The target was an ATPase from Brocadia, possibly a single domain of the protein, and the binder was a 124-residue nanobody, numbered sequentially along its chain.

Target sequence: MRGKKAIGFEVKAATVWKKEYSGVLNQRFREKLLQKCFGIYLGDTRLKDHEVHVLPLKEFMRDIALGKILNIA

Starting nanobody: EVQLVESGGGLVQPGGSLRLSCAASGRIFGILYMGWYRQAPGKGRELVAGILLPSGRIGYADSVKGRFTISRDNAKNTLYLQMNSLRPEDTAVYYCAFLIRSDPDNPGVYVLYWGQGTLVTVSS

Predicted complex (target, then binder):
């Protein structure tokens, strides 16, 4: 049985993204358990912390409209 | 497995109101995000409003602030959009989108589901 591709999400009600928020996602990505990793927070700047794409909430909502979030059937 | 069904679209005069609903059914073990999107003829799909469920934080597109209100009923996995003071430029197909965990054995796995769309036409 093949494993399913997965998208990891971490969500914080914080305006500053701390590196510790990305830890579990980056570990799961290194273990090849996740295809993509997103962090969602209340700050204003798009960031990348290793493999985690960190997005302001409003940017995340726009990325959905642009088809930048994978669909898993 | 998971289905989203929009309803409430129709023809309405400028200044009128409509209420859209989006009901989710199927194997749902968590919802991270719910949102409304719209696509006007000849244009790309755009954000209308969304709710991030862990925090309950709501975001609106600037073009609908003060006129549209997003809300939800957690007990029914249903998302609503109250649209007031409708304008011809609000004419579009409206889609709901949910980010759903549908597999209890994979808590980190979320899938983005879309509804089929409901047409809103604002015209005199």
């Amino acid at each position: 049985m093949r494993g399913k591709k997965a998208i990891g999400f971490e969500v914080k009600a914080a305006t500053v993204w701390k590196k510790e928020y990305s830890g579990v996602l980056n570990q799961r990505f290194r273990e090849k358990l996740l295809q993509k990793c997103f962090g969602i927070y209340l700050g204003d700047t798009r960031l990348k912390d290793h493999e985690v794409h960190v997005l302001p909430l409003k940017e995340f909502m726009r990325d959905i409209a642009l088809g930048k979030i994978l669909n898993i059937a | 497995e998971v289905q989203l069904v929009e309803s409430g679209g129709g023809l309405v005069q400028p200044g009128g109101s409509l209420r859209l609903s989006c009901a989710a059914s199927g194997r749902i073990f968590g919802i991270l995000y719910m949102g409304w999107y719209r696509q006007a003829p000849g244009k790309g799909r755009e954000l209308v409003a969304g709710i991030l469920l862990p925090s309950g934080r709501i975001g609106y597109a600037d073009s609908v602030k003060g006129r549209f209100t997003i809300s939800r009923d957690n007990a029914k996995n249903t998302l609503y959009l109250q649209m007031n003071s409708l304008r011809p430029e609000d004419t579009a197909v409206y889609y709901c989108a949910f980010l759903i965990r549908s597999d209890p054995d994979n808590p980190g796995v979320y899938v983005l589901y879309w509804g089929q769309g409901t047409l809103v036409t604002v015209s005199s």

The site comprised target helix residues L57, K58, F60, M61, R62, I64 and A65, strand residues A6, I7, F9, V11, K12 and I40, and loop residues K4, K5, A13, L42 and L70. All structures and effects on binding described here came from computation, not experiment. Each variant carried swaps in the nanobody and was compared with the working design, the best one up to that point. Initially this was the starting nanobody, which could not be placed reliably on the target.

## Variant 1

For the G50→F/L99→D variant, the predicted affinity declined. The swaps put an aromatic ring in CDR2 and a negative charge in CDR3. Neither parent nor variant had a dependable pose, so contacts could not explain the decline.

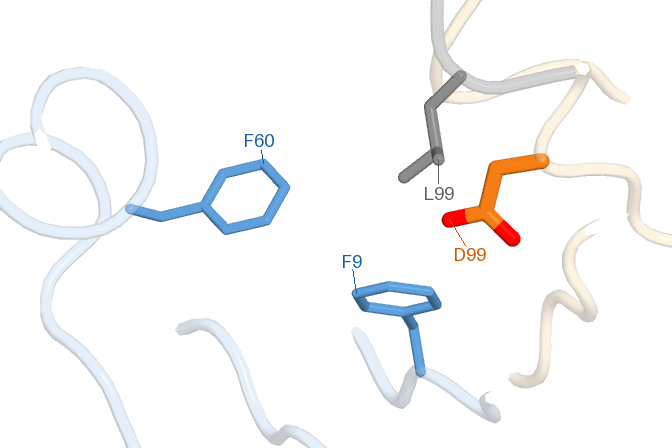
L99→D near target F9 and F60, with the old side chain gray, the new one orange and target residues blue. Here and below, any dashes link polar atoms that lie close in one sampled model; the text follows the consensus of the predictions, so the two can differ.

## Variant 2

Carrying G108→D/V109→Y, the modelled complex appeared less stable than that of the working design. This CDR3 segment traded a flexible glycine for an acid and gained a bulky ring. Its placement remained uncertain, leaving the cause unknown.

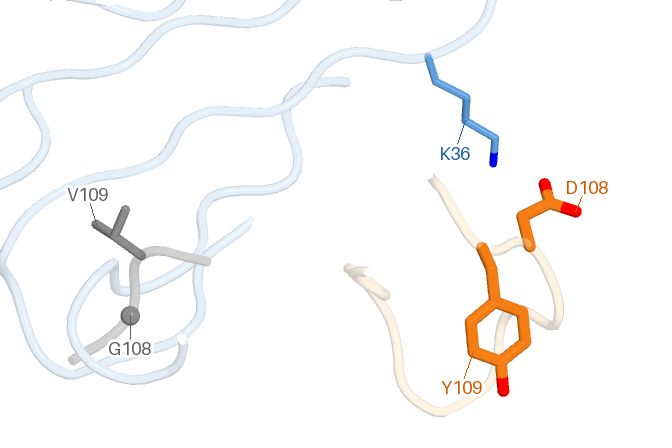
G108→D/V109→Y with target K36, the old binder laid onto the new pose.

## Variant 3

The Y110→F/L112→P variant was predicted to bind about as strongly as the working design. Removing a hydroxyl and constraining the CDR3 backbone did not settle the pose, and the starting sequence was retained.

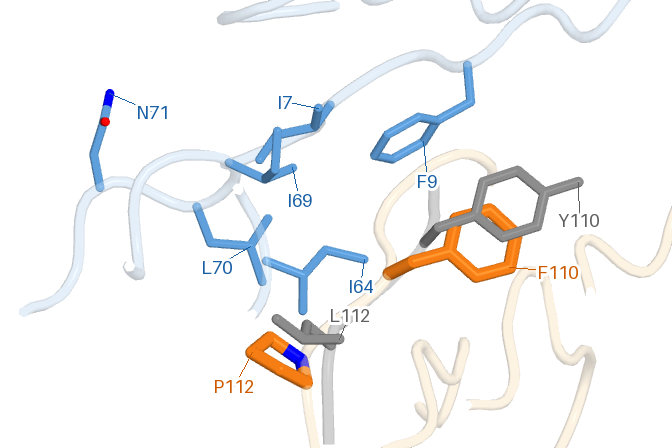
Y110→F/L112→P with target I7, F9, I64, I69, L70 and N71.

## Variant 4

For the R57→L/S102→T variant, the predicted affinity improved. A well-defined pose emerged, with the new CDR2 leucine lying against target V11, L42 and L57, while T102 in CDR3 made no persistent contact. Leucine plausibly suited this nonpolar patch better than a charged arginine, although neither swap was tested alone. Both entered the working design.

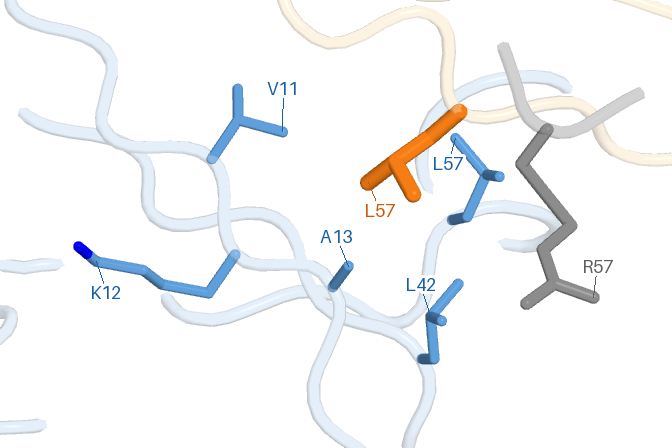
R57→L with target V11, K12, A13, L42 and L57.

## Variant 5

Carrying L32→F/L52→W, the modelled complex appeared less stable. Binder L32 in CDR1 had rested on target F9, and binder L52 in CDR2 had nestled among target V11, I40, L57 and F60. With aromatic residues at both positions, the pose became unreliable. Hydrophobic character was preserved, so excess bulk was a possible cause.

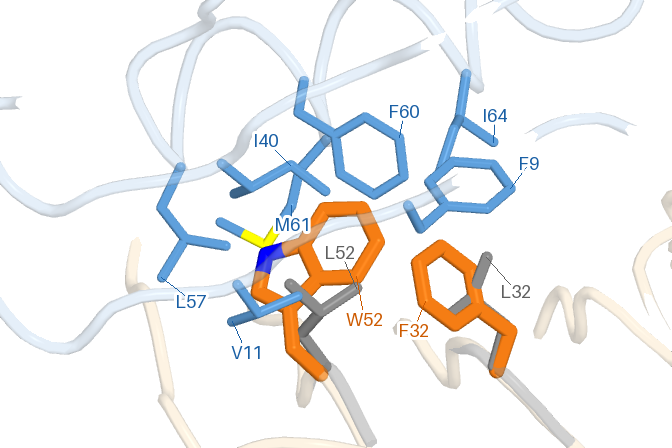
L32→F/L52→W laid onto the earlier pose, with target F9, V11, I40, L57, F60, M61 and I64.

## Variant 6

The Y33→D/S55→Y variant was expected to bind less strongly. The CDR1 tyrosine had covered F60, M61 and I64 on the target helix, which the short, charged aspartate only grazed. In CDR2, Y55 kept the serine's contact with target V11 and extended to K12 and A13, apparently without making up for the lost helix packing.

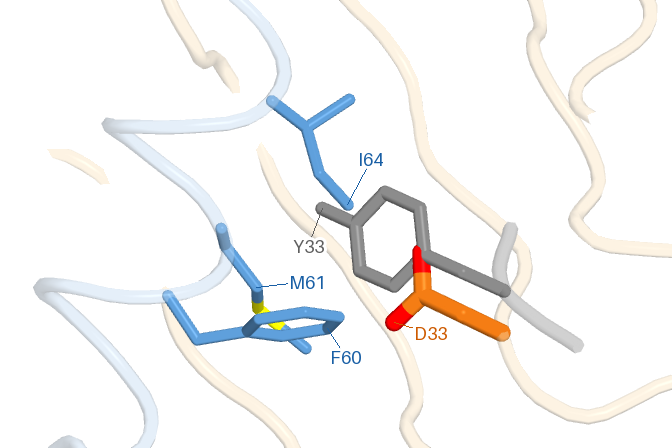
Y33→D with target F60, M61 and I64.

## Variant 7

For the L57→P/G108→S variant, the predicted affinity held roughly steady. Proline lost the leucine's contact with target V11 and only brushed target L42 and L57, although binder L32 now reached V11. Whereas G108 had skimmed target A6 and I7, S108 formed a main-chain hydrogen bond with the backbone of target F9. Gains and losses may have cancelled, and the working design was unchanged.

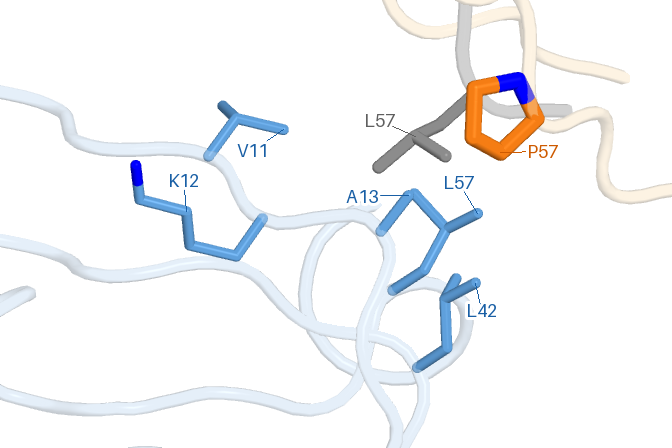
L57→P with target V11, K12, A13, L42 and L57.

## Variant 8

Carrying L52→Y/N106→W, the modelled complex appeared far less stable, and no reliable pose remained. N106 in CDR3 had only lightly contacted target K4, whereas L52 had occupied the V11/I40/L57/F60 cluster. A second failure with a large ring at position 52 suggested limited room there, though W106 could also have contributed.

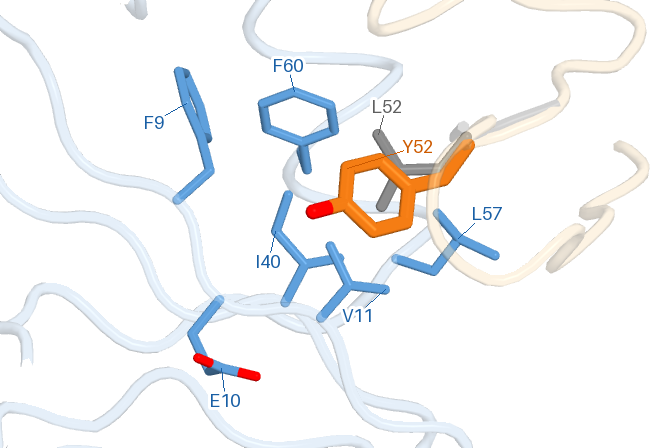
L52→Y laid onto the earlier pose, with target F9, E10, V11, I40, L57 and F60.

## Variant 9

The L52→D/S55→R variant was predicted to bind much less strongly. Two CDR2 residues that had contacted target V11 became charged, and the nanobody could no longer be placed with confidence. Aspartate is smaller than leucine, so the likelier problem at position 52 was the cost of burying a charge among nonpolar side chains.

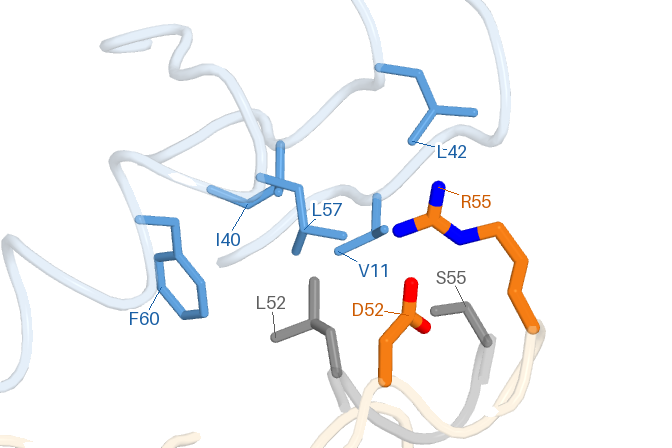
L52→D/S55→R with target V11, I40, L42, L57 and F60.

## Variant 10

For the Y33→F/L112→N variant, the predicted affinity declined. F33 kept the tyrosine's contacts with target M61 and I64 but not F60. In CDR3, L112 had packed against target I64, while the polar asparagine made only glancing contact with I64 and L70. Thinner packing on the helix seemed to outweigh relief from a like-charge approach between binder K65 and target K58.

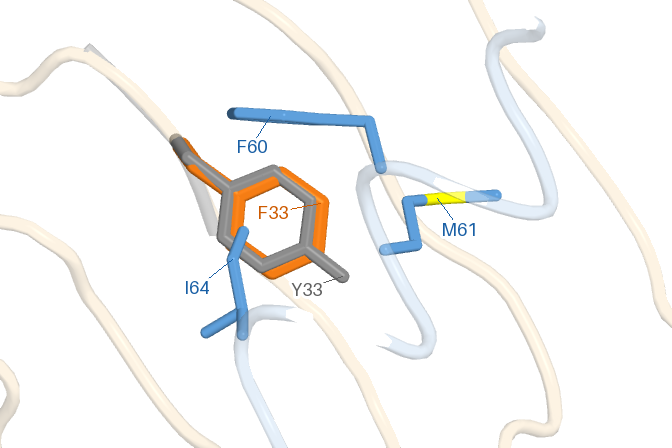
Y33→F with target F60, M61 and I64.

## Variant 11

Carrying L52→N/D105→S, the modelled complex appeared less stable, and its pose was uncertain. Asparagine is close to leucine in size but polar, probably a poor match for the nonpolar cluster around position 52. However, D105 in CDR3 had made a backbone hydrogen bond to target K4, so either swap could have been responsible.

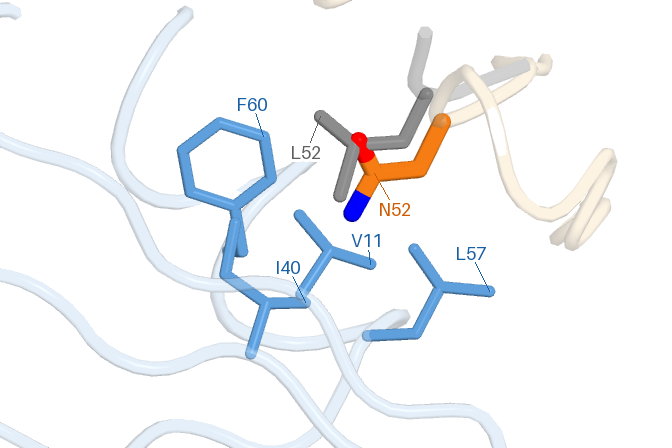
L52→N with target V11, I40, L57 and F60.

## Variant 12

The V109→Q/L112→R variant was predicted to bind much more strongly. R112 preserved the leucine's packing on target I64 and added hydrogen bonds to the backbone of I64 and A65. Arginine can do both because a long aliphatic stem carries its polar tip. Q109 lightly touched target K5, where valine had made no lasting contact.

Elsewhere, binder L47 gained packing on target K58 and binder Y110 on target L70, and binder K65 no longer sat close to target K58. The benefit could not be assigned to one swap, and both entered the working design.

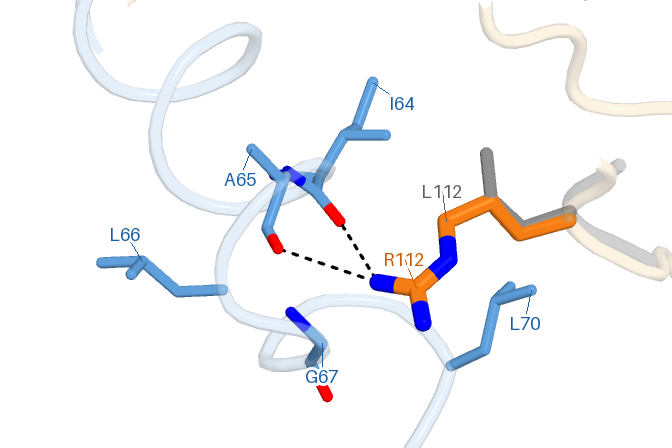
L112→R with target I64, A65, L66, G67 and L70.

## Variant 13

For the L52→I/R112→L variant, the predicted affinity improved. I52 contacted the same target residues as leucine (V11, I40, L57 and F60), perhaps fitting them better with its different branching. Restoring L112 gave up the arginine's hydrogen bonds but kept the packing on target I64, so those bonds were apparently dispensable in this setting.

Binder Q109 gained a hydrogen bond to the backbone of target K5, and binder Y33 gained contact with target F60. Contacts were lost between binder L57 and target L57, and between binder Y110 and target L70. This mixed exchange did not clearly explain the gain. The variant became the working design.

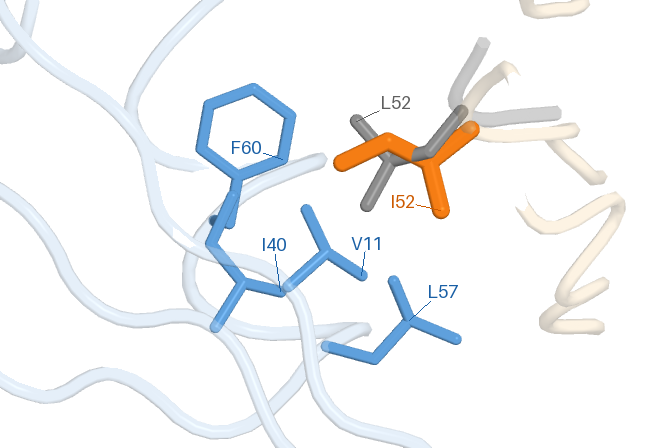
L52→I with target V11, I40, L57 and F60.

## Variant 14

Carrying N106→V/Y110→L, the modelled complex appeared less stable. V106 packed against target K4, where asparagine had no steady contact, and L110 still met target F9. However, binder Q109 lost its hydrogen bond to the target K5 backbone. That loss, or the removal of aromatic packing against F9, may have accounted for the decline.

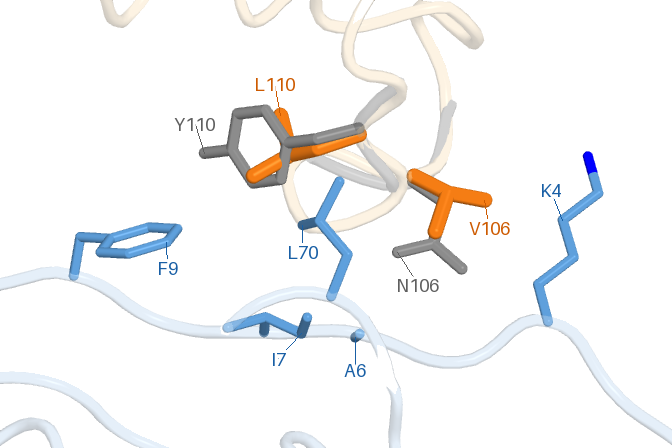
N106→V/Y110→L with target K4, A6, I7, F9 and L70.

## Variant 15

The L32→M/L99→V variant was expected to bind about as strongly. M32 kept target F9 and also reached F60, while V99 retained the leucine's contacts with target I64 and L70. Binder L57 shifted from target L42 to V11, binder Y110 regained target L70, and binder L112 lost target I64. These conservative swaps seemed merely to redistribute nonpolar packing and were not carried forward.

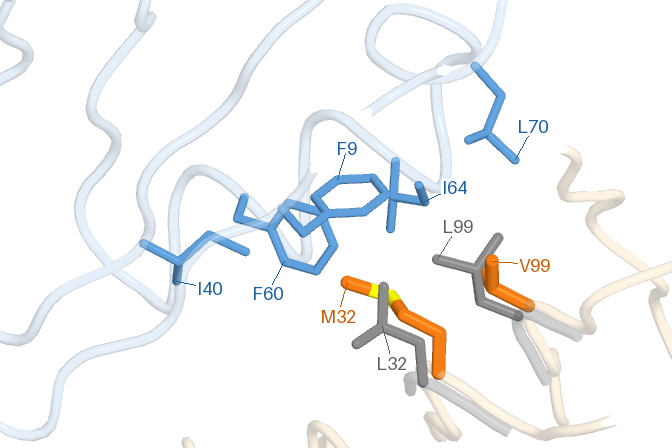
L32→M/L99→V with target F9, I40, F60, I64 and L70.

## Variant 16

For the N106→M/G108→R variant, the predicted affinity declined sharply. M106 gained packing on target K4. R108 retained the glycine's backbone hydrogen bond with target I7 and packed against target A6 and L34, but it also brought a positive charge close to target R28. Repulsion may have outweighed the added contacts, although the methionine's effect was not isolated.

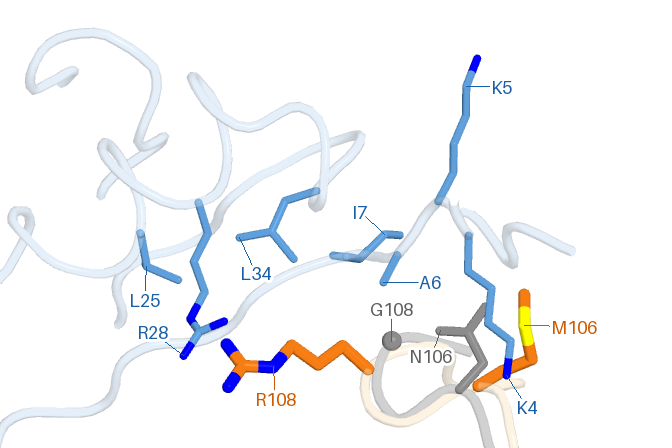
N106→M/G108→R with target K4, K5, A6, I7, L25, R28 and L34.

## Final design and target preferences

Variant 13 was the best overall. It differed from the start by L52→I/R57→L/S102→T/V109→Q, had a confidently modelled interface and was predicted to bind far more strongly.

Final sequence: EVQLVESGGGLVQPGGSLRLSCAASGRIFGILYMGWYRQAPGKGRELVAGIILPSGLIGYADSVKGRFTISRDNAKNTLYLQMNSLRPEDTAVYYCAFLIRTDPDNPGQYVLYWGQGTLVTVSS

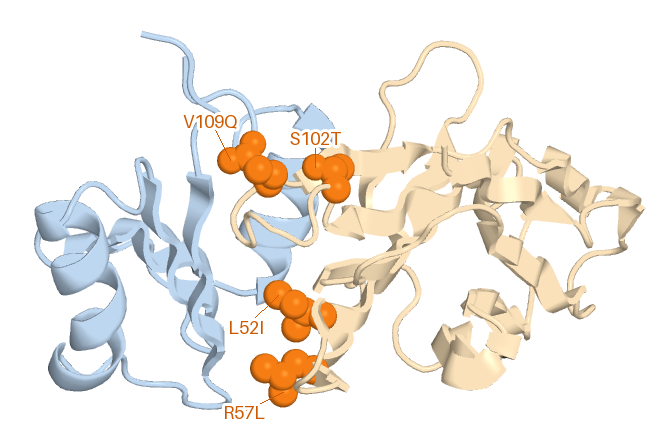
The final complex, with the target pale blue, the binder pale orange and side chains that differ from the start shown as orange spheres.

The predictions favored a largely nonpolar interface, although paired swaps left every single-position preference an inference. Binder position 52 suited a branched aliphatic side chain, isoleucine or leucine, against target V11, I40, L57 and F60. Leucine at binder position 57 covered the neighboring target A13 and L42. Tyrosine was favored at position 33, across target F60, M61 and I64, and at position 110, against target F9. Positions 32 and 99 accepted medium-sized aliphatic residues facing target F9 and I64/L70, respectively. Position 112 suited a side chain long enough to pack on target I64, whether leucine or arginine.

Around this core, binder G108 and Q109 hydrogen-bonded to the backbone of target I7 and K5, respectively. The unaltered framework engaged the target helix: binder Y37, L47 and W114 packed along it, Y37 and Y60 made hydrogen bonds, and D62 formed a salt bridge with target K58.

The predictions disfavored variants with aromatic, polar or charged residues at position 52, short polar residues at 33 or 112, or a positive charge at 108 near target R28. Extra contacts at the periphery, from positions 55 or 106, did not by themselves signal a better design.